Student: The target is the energy transducer TonB from Brevibacterium: MTAPLVLSRPRAASPARPLSRRTAQGPRPPGPEDDARIAATARSLAVACLEIFAGLRRSESIARWVDRDLLERIDRRAQLRAELSPPRPPADPDPRRRVRAGTARVCRIDDGIAEVTVVVHTPQRSRAVAIRLELITTRWTMTALQTM

The starting minibinder is: HKKKKKKKRKEIKKELKELLFRLQRKGEDAQEKLAQAFLSADDNPEEDREFHKKLFKYARKFDEIFEDLEELVVKIIKE

The predicted pose of the binder on its target:
């Protein structure tokens, strides 16, 4: 019965760069999959937040991944934006102002803190969303959001 | 002429909302250009980290300013 798991990353002697994974160099960063997970989380939250501000999603749908004080601010901002929008004539019922996440770039500030810039695409334009995630217990939780 | 005065106030509110909208779009354009520059940058992690810290700092300031402007415009419109 062999259990083994030895994870040996192949060392290819990369003189230029250590490539077995990205340049995640913080003190004991979680493994390389964590940067990918951080990016995926940030991309999902960026899309969800823009949908919330557009009135297409309720802020409660992301509550488990957002700091409580920040969630209250997001909800308030969504209410403000709803009051600023004039009633639209019913566009042909194409509810899809599709908001799609594009490139995300993770910058680890600390072992449990990442700041991520996500480019998000809408039919009208690309937008940048800045997100801070902090690892709280076992979940990367959004603690700051800047979308303008 | 109550009707004429009410129409003028309604037009002023419309113009204020349009101004806020234009400012938001210019802010988004600027953030998009900054994000693209960051995403295209050299892969030097230490310089990226400092640039990213500055980007987040200024993005937060702009976001707060626009939130305050949105609150103000909503108060004026609802008056």
């Amino acid at each position: 019965m062999t259990a083994p798991l030895v994870l040996s990353r192949p060392r290819a002697a990369s003189p230029a760069r250590p490539l077995s994974r990205r340049t995640a160099q913080g003190p004991r960063p979680p493994g390389p999959e964590d940067d990918a997970r951080i990016a995926a989380t940030a991309r999902s939250l960026a899309v969800a937040c823009l949908e919330i501000f557009a009135g297409l999603r309720r802020s409660e749908s992301i509550a488990r991944w957002v700091d409580r004080d920040l969630l209250e601010r997001i909800d308030r901002r969504a209410q403000l934006r709803a009051e600023l929008s004039p009633p639209r004539p019913p566009a042909d019922p194409d509810p899809r102002r599709r908001v799609r996440a594009g490139t995300a770039r993770v910058c680890r500030i600390d072992d449990g803190i990442a700041e991520v810039t996500v480019v998000v695409h809408t039919p009208q334009r690309s937008r940048a969303v800045a997100i801070r995630l902090e690892l709280i217990t076992t979940r990367w939780t959004m603690t700051a959001l800047q979308t303008m | 002429h109550k009707k004429k005065k009410k129409k003028k106030r309604k037009e002023i509110k419309k113009e204020l909302k349009e101004l806020l909208f234009r400012l938001q779009r210019k802010g988004e354009d600027a953030q998009e250009k900054l994000a693209q520059a960051f995403l295209s940058a050299d892969d030097n992690p230490e310089e990226d980290r400092e640039f990213h810290k500055k980007l987040f700092k200024y993005a937060r300031k702009f976001d707060e300013i626009f939130e305050d402007l949105e609150e103000l415009v909503v108060k004026i419109i609802k008056e």

All structures and binding effects here are predicted, not measured.

Say we engineer P45Y+H52V into the binder. Is the prediction a gain, a loss, or no real change in binding?

Tutor: A loss. In the binder's second helix, H52 lies against target C107, V116 and T117 and hydrogen-bonds to the E115 backbone. The shorter, nonpolar valine keeps none of this. Position 45 has no lasting contact either way, so H52V is the likelier cause, though it isn't tested alone.

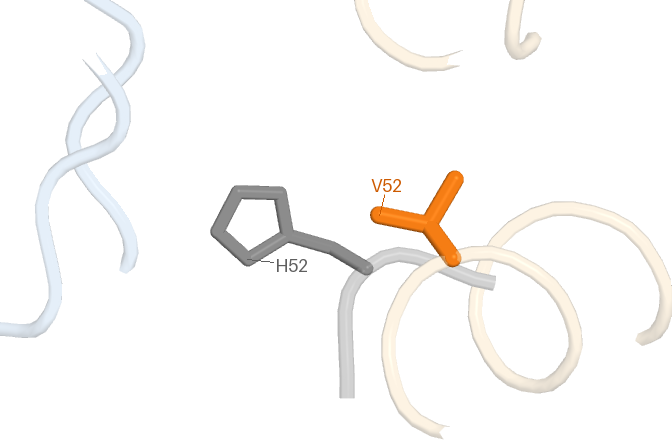
H52V, with the old binder overlaid on the new pose, the old side chain gray and the new orange; target residues, blue in close-ups, are too distant to appear. Dashes in these pictures mark polar contacts in a single prediction; the text follows the consensus of the predictions, so the two can differ.

Student: Is D48N expected to be affinity-enhancing or affinity-reducing?

Tutor: Enhancing, and this mutant becomes the parent. Binder D48 forms a salt bridge with target R105, which neutral asparagine only grazes. Meanwhile binder F38 gains contact with target T117, and binder E70 with target R77. Dropping the charge may let the helices settle better.

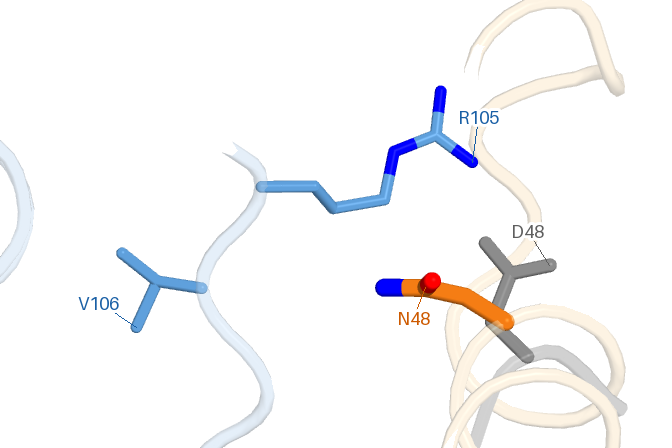
D48N beside target R105 and V106.

Student: Does the A35K variant enhance predicted binding?

Tutor: No, it is essentially unaltered, so the parent stays. In the first helix, A35 only brushes target T117 and A128. Lysine reaches target R127 and A128 and hydrogen-bonds to the S126 backbone, but binder E28 loses its salt bridge to R127. These changes may cancel.

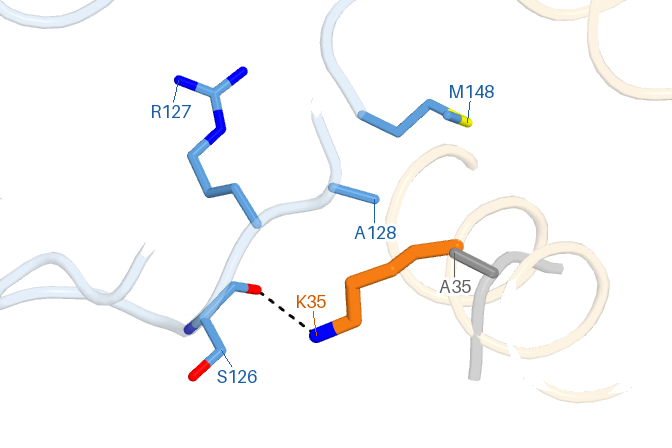
A35K with target S126, R127, A128 and M148, the old binder overlaid on the new pose.

Student: How does H52F+E70Q alter the way the binder recognises the target?

Tutor: Predicted recognition worsens greatly. Phenylalanine loses the histidine's contacts with target C107 and E115. Further along the second helix, glutamine still touches target L84 but gives up E70's salt bridges to target R77 and R81. Either substitution could be responsible.

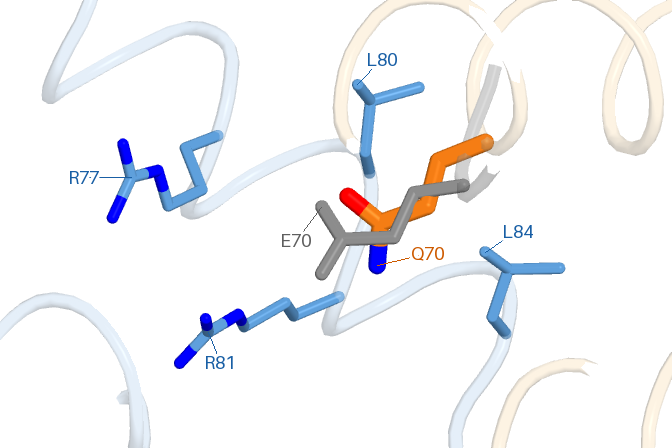
E70Q with target R77, L80, R81 and L84.

Student: Suppose we introduce D29W+F56R. Predicted gain, loss, or no real change?

Tutor: Loss. Tryptophan removes the first helix's salt bridge from D29 to target R125 and finds no stable partner. Binder F56 rests on target E115, V116, A130 and I131. Arginine pairs with E115 and hydrogen-bonds to target Q146, but leaves the hydrophobic residues. The new polar contacts apparently don't offset the combined cost.

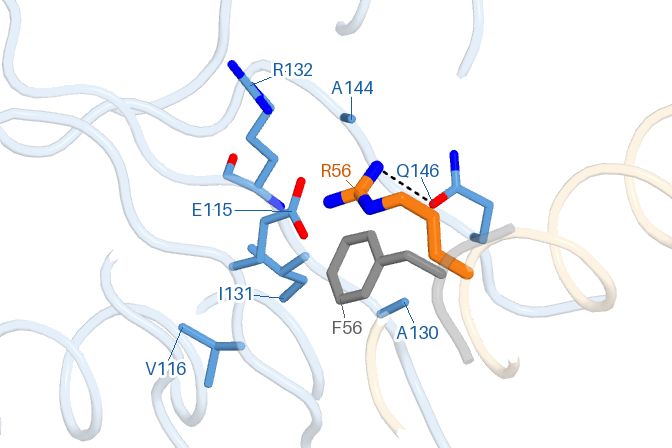
F56R among target E115, V116, A130, I131, R132, A144 and Q146.

Student: Is F56A expected to raise or lower affinity?

Tutor: Raise it, and we carry it forward. Alanine gives up the ring's packing and only skims target A130 and Q146. Elsewhere, binder E28 and E32 gain contact with target R125, and binder D43 with target R105. Perhaps a small residue here lets the whole binder sit better.

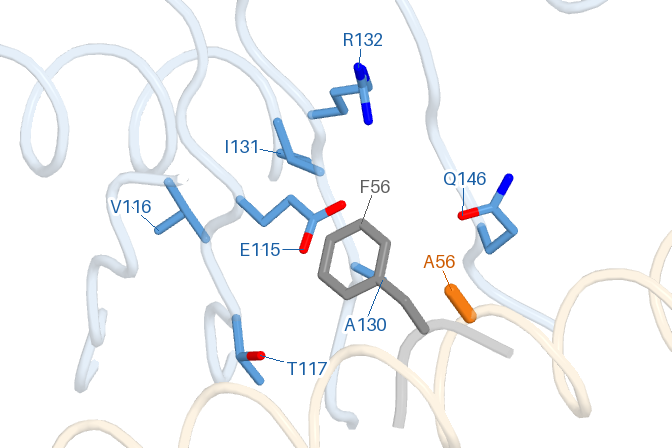
F56A among target E115, V116, T117, A130, I131, R132 and Q146.

Student: Does D29P+V74R enhance binding in the prediction?

Tutor: No, it reduces it. Proline removes the salt bridge to target R125 and tends to disrupt helices. Near the binder's C-terminus, V74 sits against target E83 and L84, whereas arginine only grazes target R76, a like charge. Both substitutions could contribute.

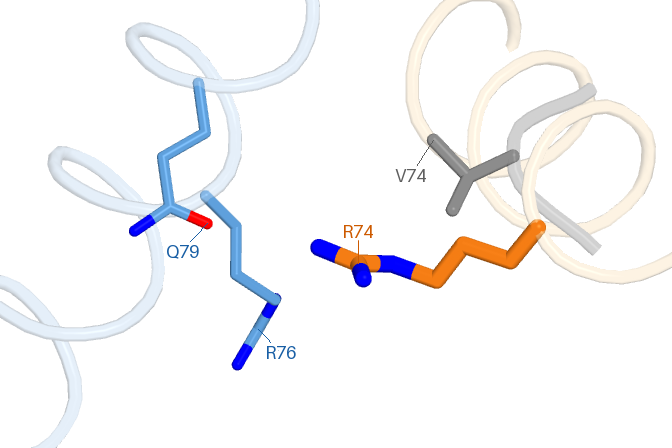
V74R near target R76 and Q79, the old binder overlaid on the new pose.

Student: How does R60L+E70D alter recognition?

Tutor: Predicted recognition worsens sharply, and the complex has no reliable pose. In the parent, binder R60 hardly reaches target Q146, while E70 pairs with target R77 and R81 and lies against L80 and L84. Aspartate may be too short for that, but neither new residue's contacts can be trusted.

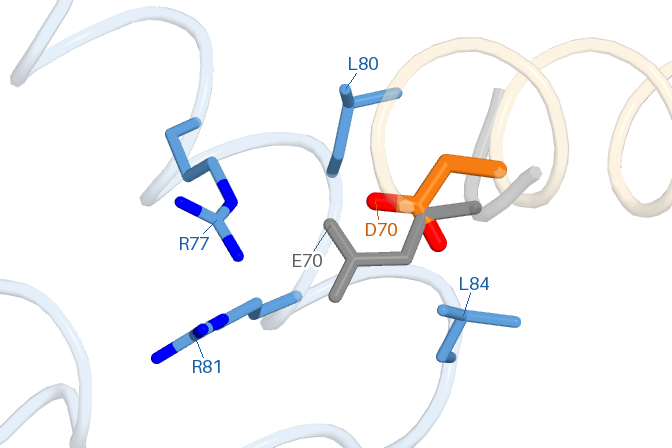
E70D with target R77, L80, R81 and L84, the variant overlaid on the earlier design's pose.

Student: Say we put in H52Y+E70M. Gain, loss, or no real change?

Tutor: A large predicted loss. Binder H52 now touches target E115, V116 and A130 and hydrogen-bonds to the V116 backbone. The bulkier tyrosine touches only target C107. Methionine loses the salt bridges at 70 but still packs against target L80, R81 and L84. Every mutant replacing H52 so far fares worse, though each carries a second substitution.

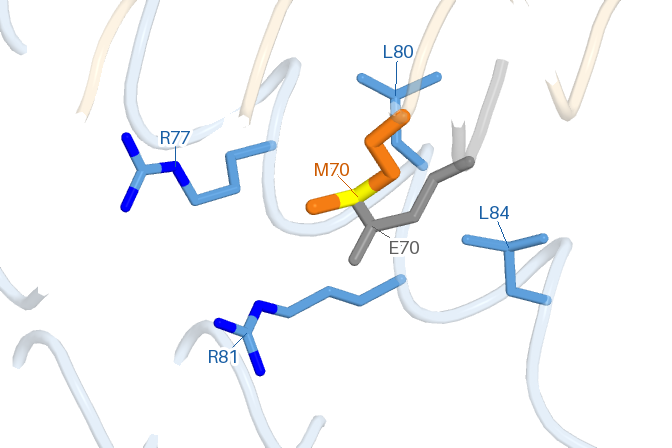
E70M with target R77, L80, R81 and L84.

Student: Is F38T expected to be enhancing or reducing?

Tutor: Neither, so it isn't kept. Threonine preserves this first-helix position's packing against target R105, T117 and V119, suggesting that a ring isn't essential. The backbone hydrogen bond to R105 disappears, as does binder D29's salt bridge to target R125, without evident cost.

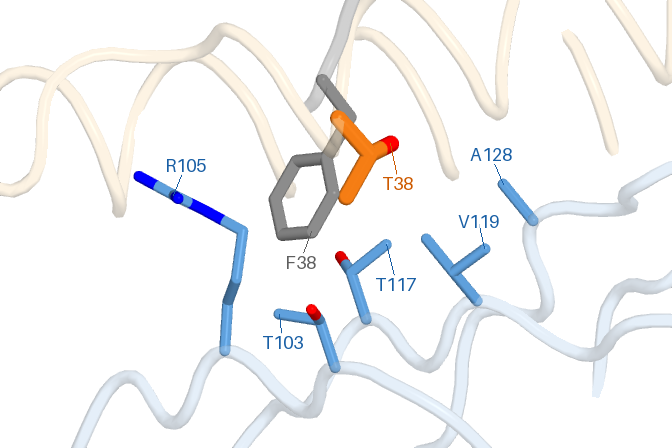
F38T with target T103, R105, T117, V119 and A128.

Student: Does the L55K variant enhance predicted binding?

Tutor: No, it greatly reduces it. Binder L55 covers A128 and A130 on a target strand. Lysine makes no lasting contact, and nearby binder H52 loses its hold on target V116 and A130. This nonpolar patch probably cannot accommodate a charge.

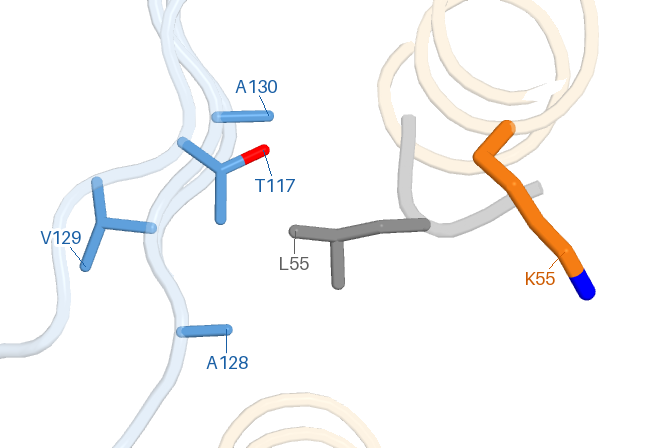
L55K with target T117, A128, V129 and A130.

Student: How does R49I alter recognition?

Tutor: It is predicted to worsen greatly. Early in the second helix, R49 lies along target C107 and I109. Isoleucine scarcely reaches them, and binder D43 loses contact with target R105. Arginine's length and flexibility may matter more here than added hydrophobicity.

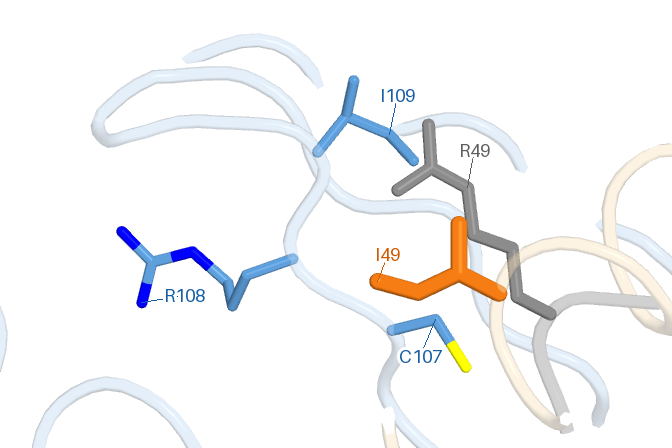
R49I with target C107, R108 and I109.

Student: Suppose we make D63M. Predicted gain, loss, or no real change?

Tutor: Loss. Binder D63 forms a salt bridge with target R77 and hydrogen-bonds to the backbone of target T147 and M148. Methionine touches all of them but cannot replace the polar interactions. Binder E70 also loses its bridge to R77, so that arginine may be left without a countercharge.

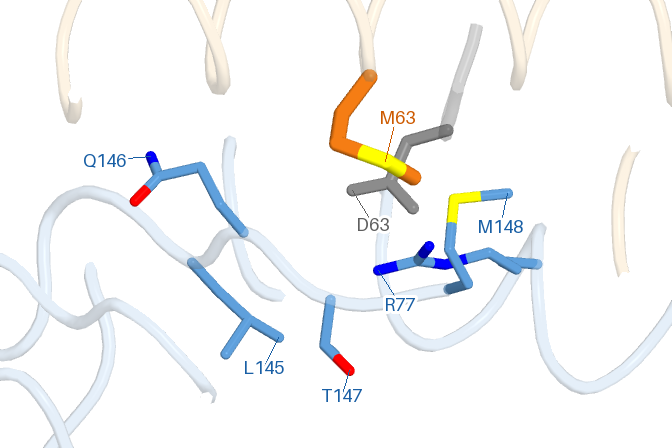
D63M with target R77, L145, Q146, T147 and M148.

Student: Is Q31D+E70M expected to be affinity-enhancing or affinity-reducing?

Tutor: Enhancing, and this is the new parent. In the first helix, Q31 hydrogen-bonds to target R127 and touches M148. Aspartate forms a salt bridge with R127 and adds hydrogen bonds to target T147 and the A128 backbone. Methionine at 70 drops the bridges to target R77 and R81 but keeps L80 and L84, which suit a hydrophobic side chain. Neither substitution is isolated, but this result points to H52Y as the likelier problem in the earlier E70M pair.

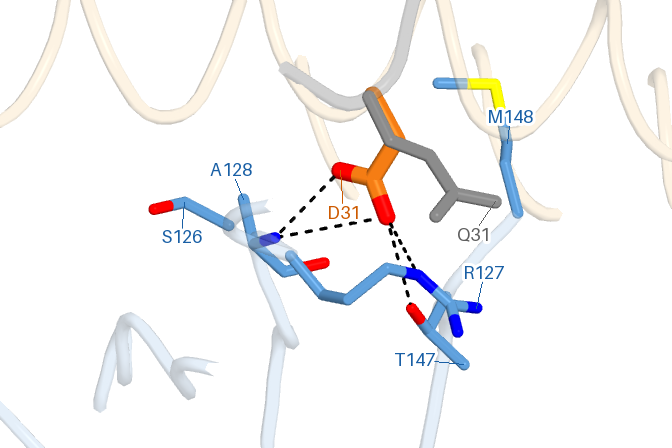
Q31D with target S126, R127, A128, T147 and M148.

Student: Does L34F+F38T enhance predicted binding?

Tutor: No, it stays about level, and the parent stands. Phenylalanine at binder position 34 meets target M148, as leucine does. Threonine at 38 retains target V119 and R105, including the backbone hydrogen bond, but loses T117. Both positions seem tolerant of these size changes.

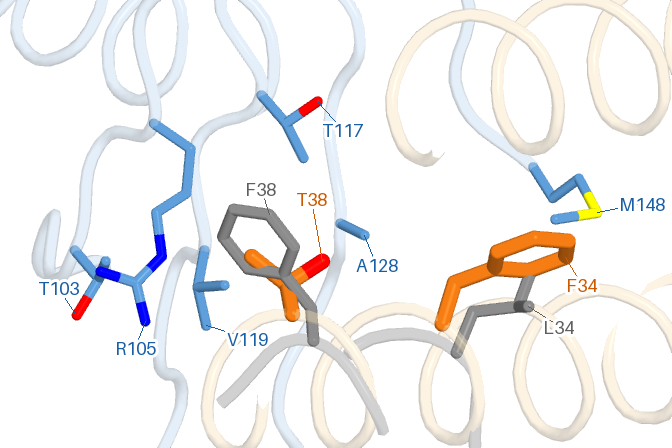
L34F+F38T with target T103, R105, T117, V119, A128 and M148.

Student: How does K17R alter recognition?

Tutor: Predicted recognition is effectively unchanged, so K17 stays. In the first helix, this lysine rests against target L84, while arginine hydrogen-bonds to the L84 backbone. The charge is conserved, and the contacts appear to be an even trade.

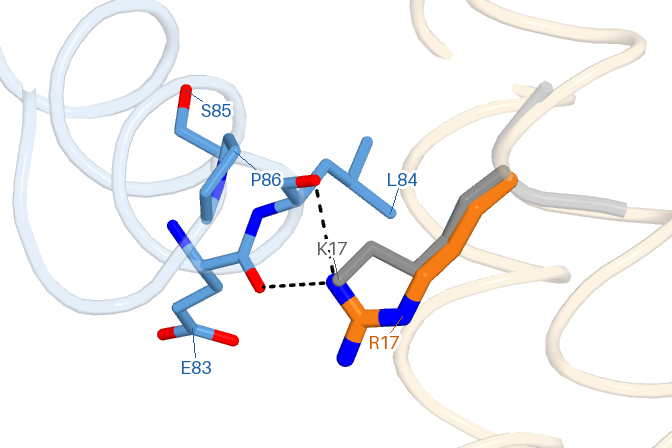
K17R with target E83, L84, S85 and P86.

Student: Say we engineer in E11A. Gain, loss, or no real change?

Tutor: No real change is predicted, and it isn't kept. Near the binder's N-terminus, neither glutamate nor alanine holds a contact with the target, which likely explains the indifference.

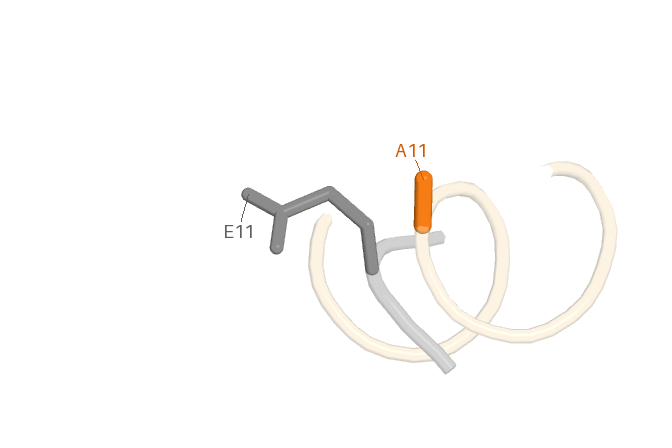
E11A, with no target residue near enough to draw.

Student: Which design is best overall?

Tutor: The one carrying Q31D+D48N+F56A+E70M. It is predicted to bind far better than the start, with a confidently modelled interface. Its sequence is: HKKKKKKKRKEIKKELKELLFRLQRKGEDADEKLAQAFLSADDNPEENREFHKKLAKYARKFDEIFEDLMELVVKIIKE

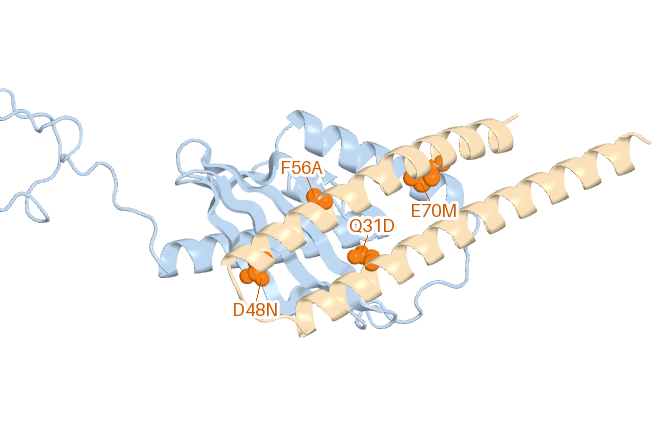
The final complex, with the target pale blue, the binder pale orange and side chains that differ from the start as orange spheres.

Student: What does this target want from a binder?

Tutor: Against the target's strands, the predictions favor a long side chain at binder position 49 for C107 and I109, and a hydrophobic leucine at 55 over A128 and A130. Histidine at 52 appears to supply both packing and a backbone hydrogen bond, though that evidence comes from paired substitutions. Small alanine at 56 and neutral asparagine at 48 are preferred to the starting residues.

They also favor aspartate at binder position 63, facing target R77, and aspartate at 31, facing target R127, in combination with methionine at 70. Binder M70 and V74 offer hydrophobic surface to the target helix carrying L80 and L84. Binder positions 11, 17, 34, 35 and 38 tolerate the substitutions tried.

The predictions argue against lysine at 55, isoleucine at 49, methionine at 63 and, less certainly, replacing H52 or V74. They also caution against judging by contacts alone, since giving up a salt bridge at 48 and aromatic packing at 56 each improves predicted binding.